# Tuning a nanobody against a FecR domain-containing protein

The surface this nanobody covers combines strands, loops and short helices, with exposed hydrophobic side chains lying beside charged ones. It belongs to a FecR domain-containing protein from an uncultured Desulfobacter species. All structures and binding changes here come from a computational model, and none is measured.

Target sequence: MDKKIYLALMAMLTVLPGFTQCGARETDAPVGIVKTLSGQVWIQRGEQRMPAALEMPLMTGDALETGGDAGVGIIFKDNSPLSLGPDSKFIIREFIFEPTKEKFTLIGSVVRGTLTYLSGLINKLKPESVEFRTPSAAISVRGTHLAIEVKEDS

Starting nanobody: EVQLQASGGGLVQAGGSLRLSCAASGSGFRIIMMAWYRQSPGKERELVAKSLRRSTDYADSVKGRFTISNDAAKNTVDLQMNSLKPEDTAVYYCNAIVIYDSDRFGIGSDVWGQGTQVTVSS

This is the structural model for those sequences.
């Protein structure tokens, strides 16, 4: 009796939420993963809002959102780290890292809060393809790192 | 993990030629890009040439004089340096971007070789 309960629980642990969601087939390749977390951090994917978790795969179109005493660090497939400070929202607009087709793009929107970014392989291979958008400007990465602050206007 | 070994540096007179070679050793990876960088005393390291599967790119200061070529079967990249000038004097570094077979997400990794000195005398 107890072994069948454990087998059912182990089977449930092998089926991760978000990997089995219907309709994600066209963009189902991860573009990055969550590496660090503190406090309340949420991922919005389409209509779903879910708590962030370590090693959680990220997809194009995801929005990351941090609470008041929260932070998140992610790494994109091009080995570029990105961090959000408290009260932040960032949207992965476009990410393409297809070296065999020589296609490279990173476009993100900083809706509010603070973001730090260390340039990775896309910036090394095609630097003009990396762009961060704020409500007031589009920002290219110069050099090895970038820090952005966007205050929410209320 | 992957190691890069550069060779072919040395002393040469202005107007002369050198050929640098870089070999990647190890297993369990795919090479996405190989490149040559150089660093002169008091200056930042700069890209000289890079080779992807279908394209090459050169620093403006070496276009027409340097040629990068790769041999994917041997995991090597060569830099043919012609019409050398004293300002080409630098330590030359081989660089590769690789994806390890063990990486579940295919995250690229930046790998550097040891430098090789190129000295061009007038």
């Amino acid at each position: 009796m107890d072994k069948k309960i454990y087998l059912a629980l182990m089977a449930m642990l092998t089926v991760l939420p978000g990997f089995t969601q219907c309709g994600a087939r066209e963009t189902d390749a991860p573009v990055g993963i969550v590496k660090t977390l503190s406090g309340q951090v949420w991922i919005q994917r389409g209509e779903q809002r879910m708590p962030a978790a370590l090693e959680m795969p990220l997809m194009t179109g995801d929005a990351l959102e941090t609470g008041g005493d929260a932070g998140v660090g992610i790494i994109f497939k091009d080995n570029s780290p990105l961090s959000l400070g408290p009260d932040s929202k960032f949207i992965i607009r476009e990410f393409i890292f297809e070296p065999t087709k020589e296609k490279f793009t990173l476009i993100g929107s900083v809706v509010r809060g603070t973001l730090t970014y260390l340039s990775g392989l896309i910036n090394k291979l095609k630097p003009e393809s990396v762009e961060f958008r704020t409500p007031s400007a589009a920002i290219s990465v110069r050099g090895t790192h970038l820090a952005i602050e966007v205050k929410e206007d209320s | 993990e992957v190691q890069l070994q550069a060779s072919g540096g040395g002393l040469v007179q202005a107007g002369g030629s050198l050929r640098l070679s870089c070999a990647a050793s190890g297993s369990g990876f795919r090479i996405i890009m190989m490149a040559w960088y150089r660093q002169s005393p008091g200056k930042e390291r700069e890209l000289v040439a890079k080779s992807l599967r279908r394209s090459t790119d050169y620093a403006d200061s070496v276009k027409g004089r340097f040629t990068i070529s790769n041999d994917a079967a041997k995991n090597t990249v060569d830099l043919q340096m012609n019409s050398l000038k004293p300002e080409d004097t630098a330590v030359y570094y081989c660089n590769a971007i690789v994806i390890y077979d063990s990486d579940r997400f295919g995250i690229g990794s930046d790998v550097w070789g040891q430098g090789t000195q190129v000295t061009v005398s007038s």

Numbering runs sequentially along each chain, without an antibody scheme. Residues are the binder's unless marked as the target's.

## Trial 1: F105G

With F105G, the predicted complex seems more loosely bound. In CDR3, F105 rests against target I33 and P57, while the glycine variant cannot be placed reliably. Losing the ring probably removes hydrophobic contact and loosens the loop.

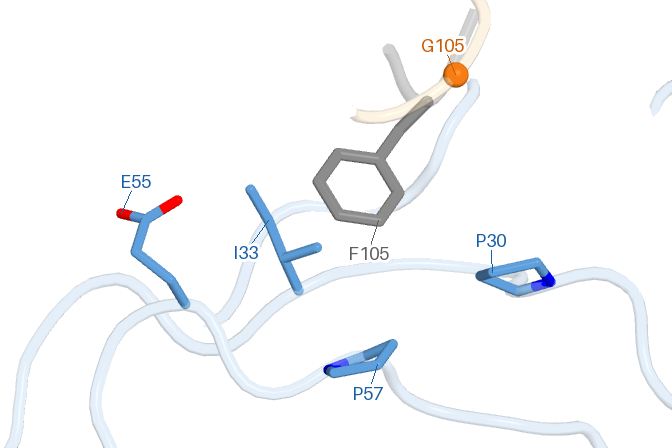
F105G overlaid on the earlier pose near target I33 and P57, with the old side chain gray, the new residue orange and target residues blue. Dashes in these pictures mark polar contacts in a single prediction; some don't hold up in repeat predictions, and the text doesn't count them.

## Trial 2: F105Y + G108T

For binding to the target, F105Y + G108T is predicted to be harmful. The swaps add a hydroxyl to the F105 ring and a branched side chain at G108, whose backbone hydrogen-bonds to that of target K77. No dependable pose emerges, and either swap could be responsible.

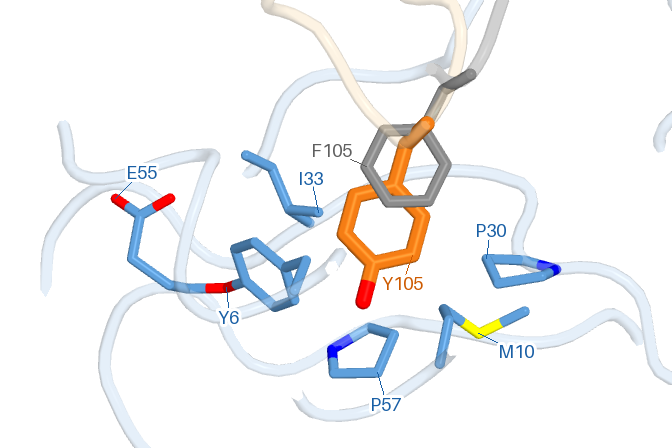
F105Y with target P30, I33, E55 and P57.

## Trial 3: I107L

In terms of predicted binding, I107L makes the binder inferior to the working design. I107 in CDR3 fits against target I33, K77 and N79; with leucine, the docking becomes uncertain. The two residues are equal in size, so side-chain shape may matter here.

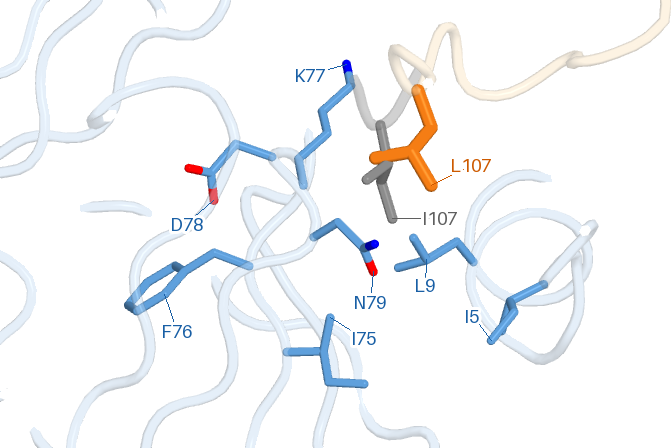
I107L beside target I75, K77 and N79.

## Trial 4: R54Y + G106P

The R54Y + G106P pair reduces computed affinity for the target. R54 in CDR2 hydrogen-bonds through its backbone to target E102, while G106 only grazes target K77. Proline might distort CDR3, but there is no trustworthy pose to check that against.

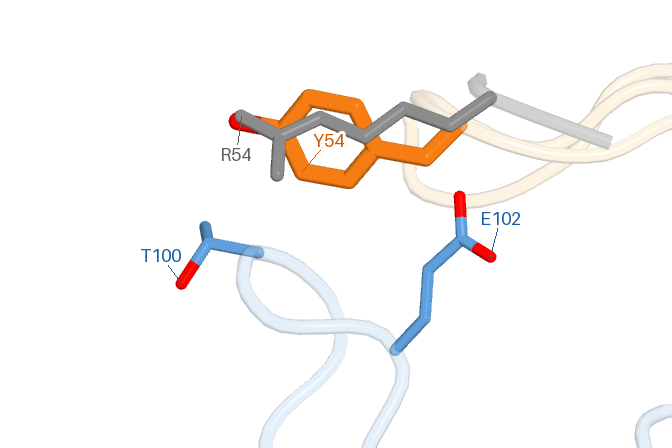
R54Y near target T100 and E102.

## Trial 5: S55Y + I107D

Introduced into the working design, S55Y + I107D produces a predicted loss in binding. S55 hydrogen-bonds to target E102 through both side chain and backbone, and tyrosine may be too large for that role. Aspartate puts a charge where I107 provided nonpolar packing. Either could hurt, though the new contacts are unresolved.

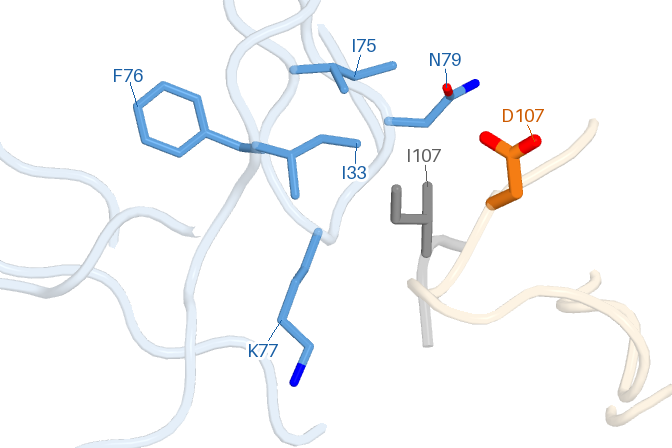
I107D among target I33, I75, K77 and N79.

## Trial 6: I32P + R53Y + R54P

With I32P + R53Y + R54P, the modelled complex seems less tightly held. I32 in CDR1 leans on target P99, R53 brushes target T100 and E102, and the R54 backbone bonds to that glutamate. Proline cannot donate a backbone hydrogen bond, which may matter at 54, but the variant has no clear binding mode.

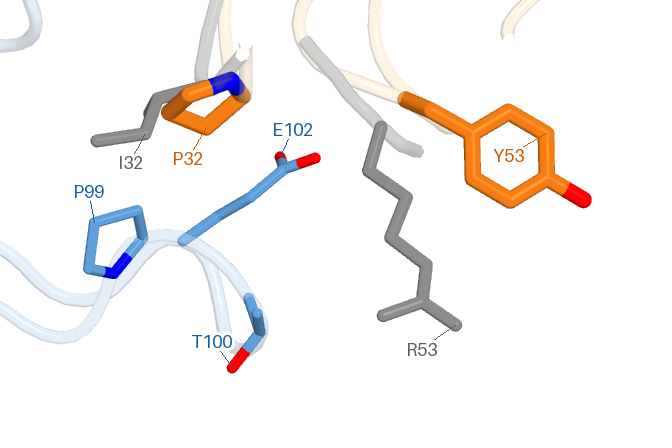
I32P and R53Y overlaid on the earlier pose, with target P99, T100 and E102.

## Trial 7: I107V + G108E + D110K

For target binding, I107V + G108E + D110K is expected to be detrimental. D110 touches target L121 and forms a salt bridge with target K124, so lysine plausibly turns attraction into repulsion. The other swaps alter the segment lying along target K77, and the uncertain placement leaves all three suspect.

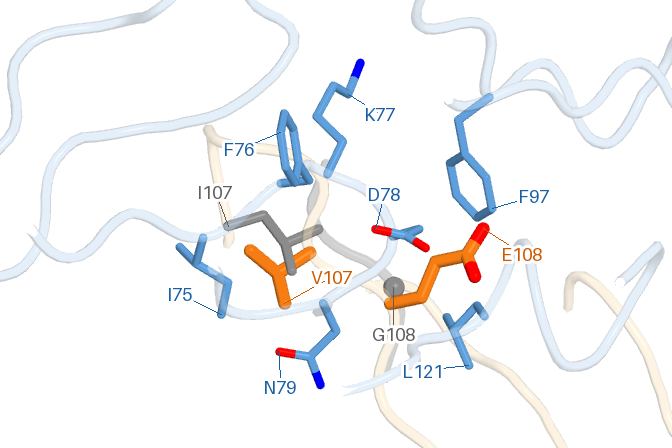
G108E and I107V overlaid on the earlier pose, with target I75, K77, N79 and F97.

## Trial 8: I31T + G108A + S109W

In terms of modelled binding, I31T + G108A + S109W makes the binder far superior to the working design. All three swaps carry forward.

A108 keeps the backbone bond to target K77, adds one to target N79, and packs against target F97. W109 lies against target N79, which serine hardly reached. Position 31 makes no consistent contact before or after. Elsewhere, F105 gains target G32 and K77, while I107 loses target K77 and framework Y37 loses target K124. A snugger CDR3 is the likely explanation, although no swap is tested alone.

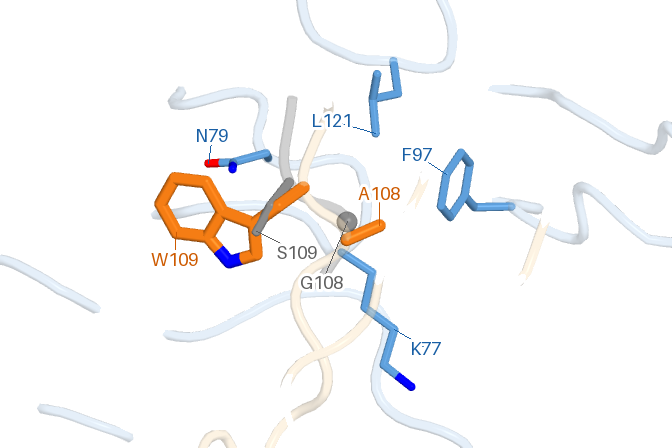
G108A and S109W with target K77, N79, F97 and L121.

## Trial 9: I32F + M33L + I97T

The I32F + M33L + I97T combination sharply reduces predicted affinity. Beforehand, I32 contacts target P99, M33 skims target L125, and I97 sits against target L121. Afterward, no reliable pose is found. Phenylalanine may crowd this hydrophobic patch, or threonine may be too small and polar for it.

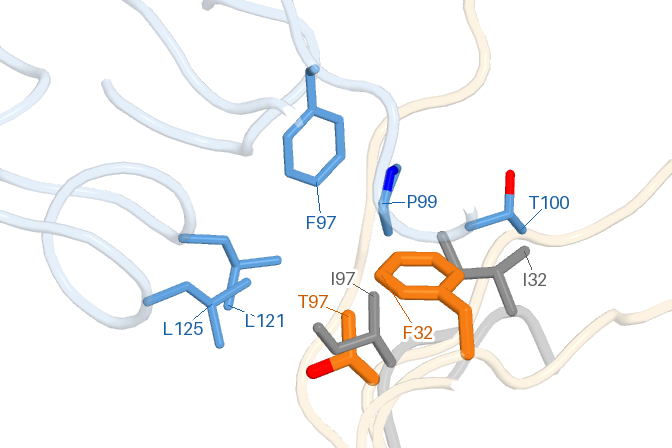
I32F and I97T near target F97, P99, L121 and L125.

## Trial 10: F105W + G106H + W109S

Introduced into the working design, F105W + G106H + W109S produces a loss in computed binding. F105 covers target P30, V31, G32, I33 and K77, whereas W105 contacts target I33 and P57 and hydrogen-bonds to target E55. Position 106 stays peripheral, S109 gives up the packing on target N79, and I107 regains target K77. The new contacts apparently fail to repay the lost ones.

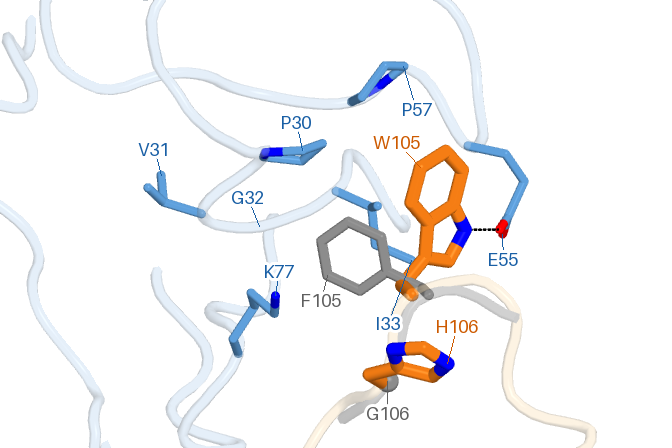
F105W and G106H with target P30, I33, E55, P57 and K77.

## Trial 11: G106L + D110H

With G106L + D110H, the predicted complex seems far more loosely bound. Histidine removes the negative charge paired with target K124, and leucine adds bulk at a glycine that only skirts target K77. The pose is doubtful, but as in trial 7, a lost salt bridge would fit.

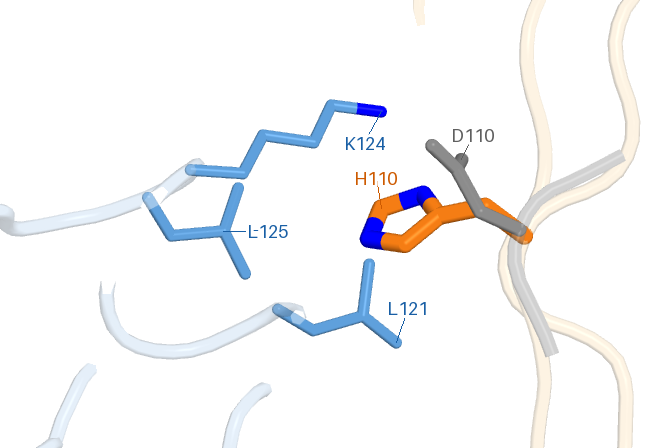
D110H overlaid on the earlier pose, with target L121, K124 and L125.

## Trial 12: W109N

For binding to the target, W109N is predicted to be inconsequential, so W109 stays. Asparagine trades the packing on target N79 for glancing contact with it and target L121. The large ring therefore looks dispensable, which points toward G108A in trial 8 without proving its role.

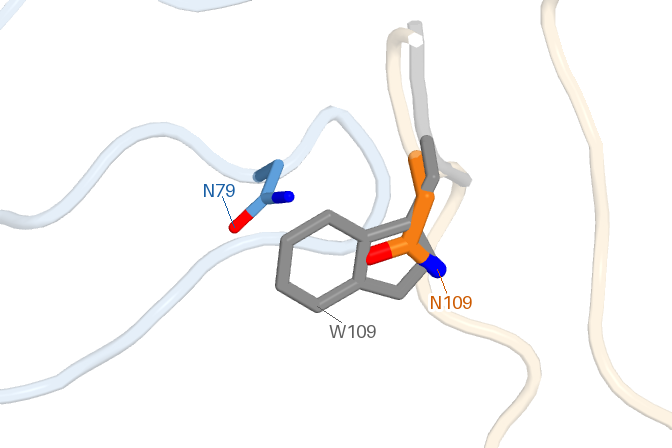
W109N beside target N79.

## Trial 13: I32P

In terms of expected binding, I32P makes the binder superior to the working design, and it is kept. Proline retains the contact with target P99, and I97 now reaches that residue too. A compact, rigid residue may let the loops settle closer. This swap was also in trial 6, so that loss presumably reflects its companions or the earlier background.

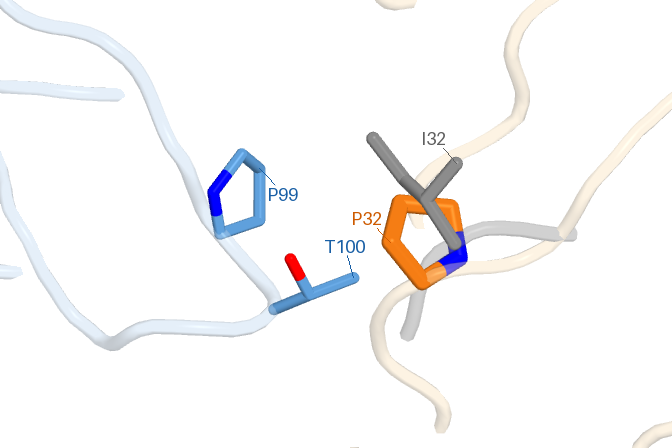
I32P with target P99 and T100.

## Trial 14: L52H

The L52H swap is roughly neutral for predicted affinity and is not kept. Leucine contacts target P99 and E102. Histidine contacts target T100 and E102, hydrogen-bonding to the threonine's backbone and to the glutamate, while M33 picks up target P99. The cost of stripping water from these polar groups may cancel the new bonds.

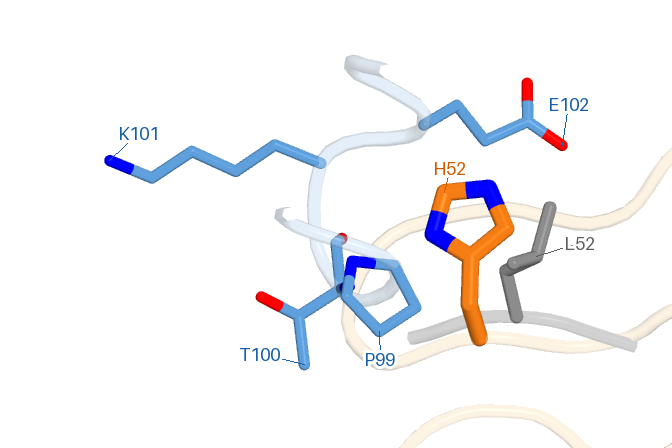
L52H with target P99, T100, K101 and E102.

## Trial 15: L52I + S55R

Introduced into the working design, L52I + S55R produces a predicted gain in binding, and both swaps are kept. Position 52 shifts from target P99 to T100 while still touching target E102. R55 replaces serine's bond to target E102 with one to the target T100 backbone. Arginine's reach and charge may suit this area, though isoleucine's fit could matter as much.

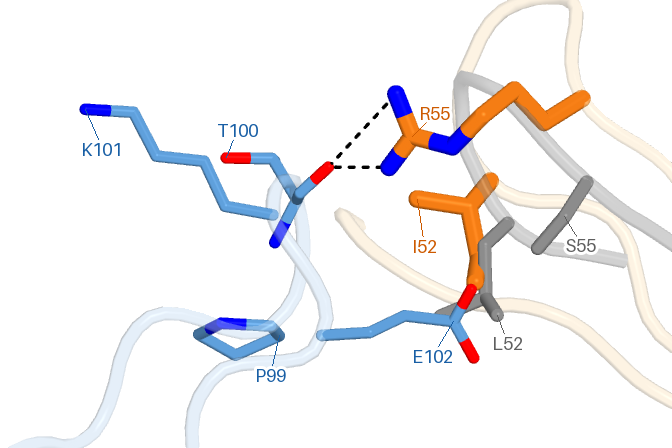
L52I and S55R with target P99, T100, K101 and E102.

## Trial 16: R53G + R55F + G106A

With R53G + R55F + G106A, the modelled complex seems much more weakly bound. Both arginines engaged target T100, and neither replacement makes a steady contact. The binder adopts a different pose, with a backbone bond between A106 and target E149. Losing the CDR2 grip may be what lets it move.

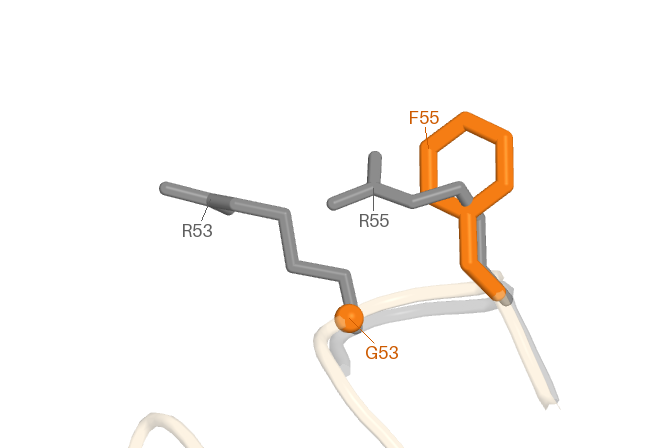
R55F and R53G, with the old binder overlaid on the new pose.

## Trial 17: R55K + N95S + F105Y

For binding to the target, R55K + N95S + F105Y is predicted to be very harmful. K55 exchanges the bond to target T100 for a salt bridge with target E102, and S95 loses asparagine's hydrogen bond to target K124. Y105 keeps target I33 but leaves the rest of its patch for target P57 and the E55 backbone, much as tryptophan did. Each change could contribute.

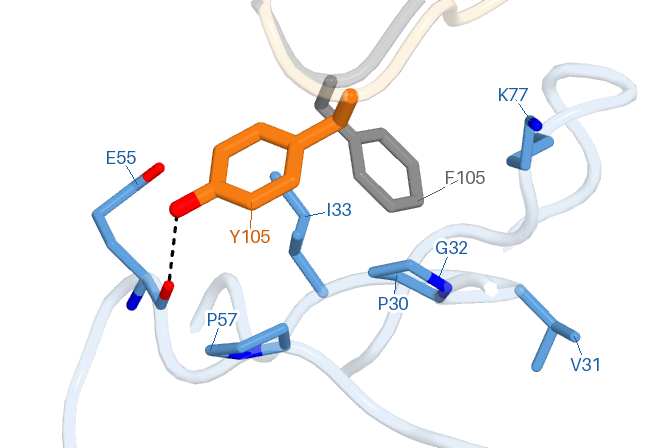
F105Y with target P30, V31, G32, I33, E55, P57 and K77.

## The final design and what the target wants

The best design comes from trial 15 and carries I31T + I32P + L52I + S55R + G108A + S109W. Its predicted binding is far better than the start's, and its interface is modelled with confidence.

Final sequence: EVQLQASGGGLVQAGGSLRLSCAASGSGFRTPMMAWYRQSPGKERELVAKSIRRRTDYADSVKGRFTISNDAAKNTVDLQMNSLKPEDTAVYYCNAIVIYDSDRFGIAWDVWGQGTQVTVSS

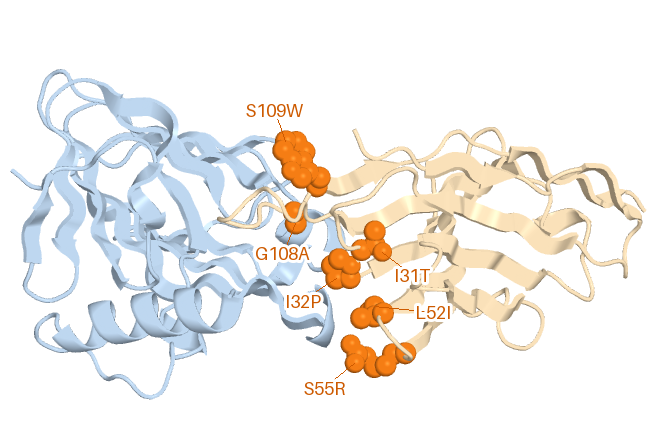
The final complex, with the target pale blue, the binder pale orange and the changed side chains as orange spheres.

In CDR3, the predictions favor phenylalanine at 105 against target P30 through I33, isoleucine at 107 against target I75 and N79, and a small alanine at 108 that touches target F97 while its backbone bonds to target K77 and N79. Position 109 accepts tryptophan or asparagine.

Around target P99, L121 and L125, they favor nonpolar residues: compact P32, I97 and M33. Target K124 takes polar partners, acidic D110 and N95. In CDR2, I52, R53 and R55 gather around target T100, while K50 pairs with target E102.

The predictions argue against glycine at 105 and leucine at 107. Less certainly, since the swaps came in groups, they disfavor larger rings at 105, replacing G106, bulk at 108, and losing D110 or the arginines at 53 and 55. Extra hydrogen bonds alone do not ensure a predicted gain.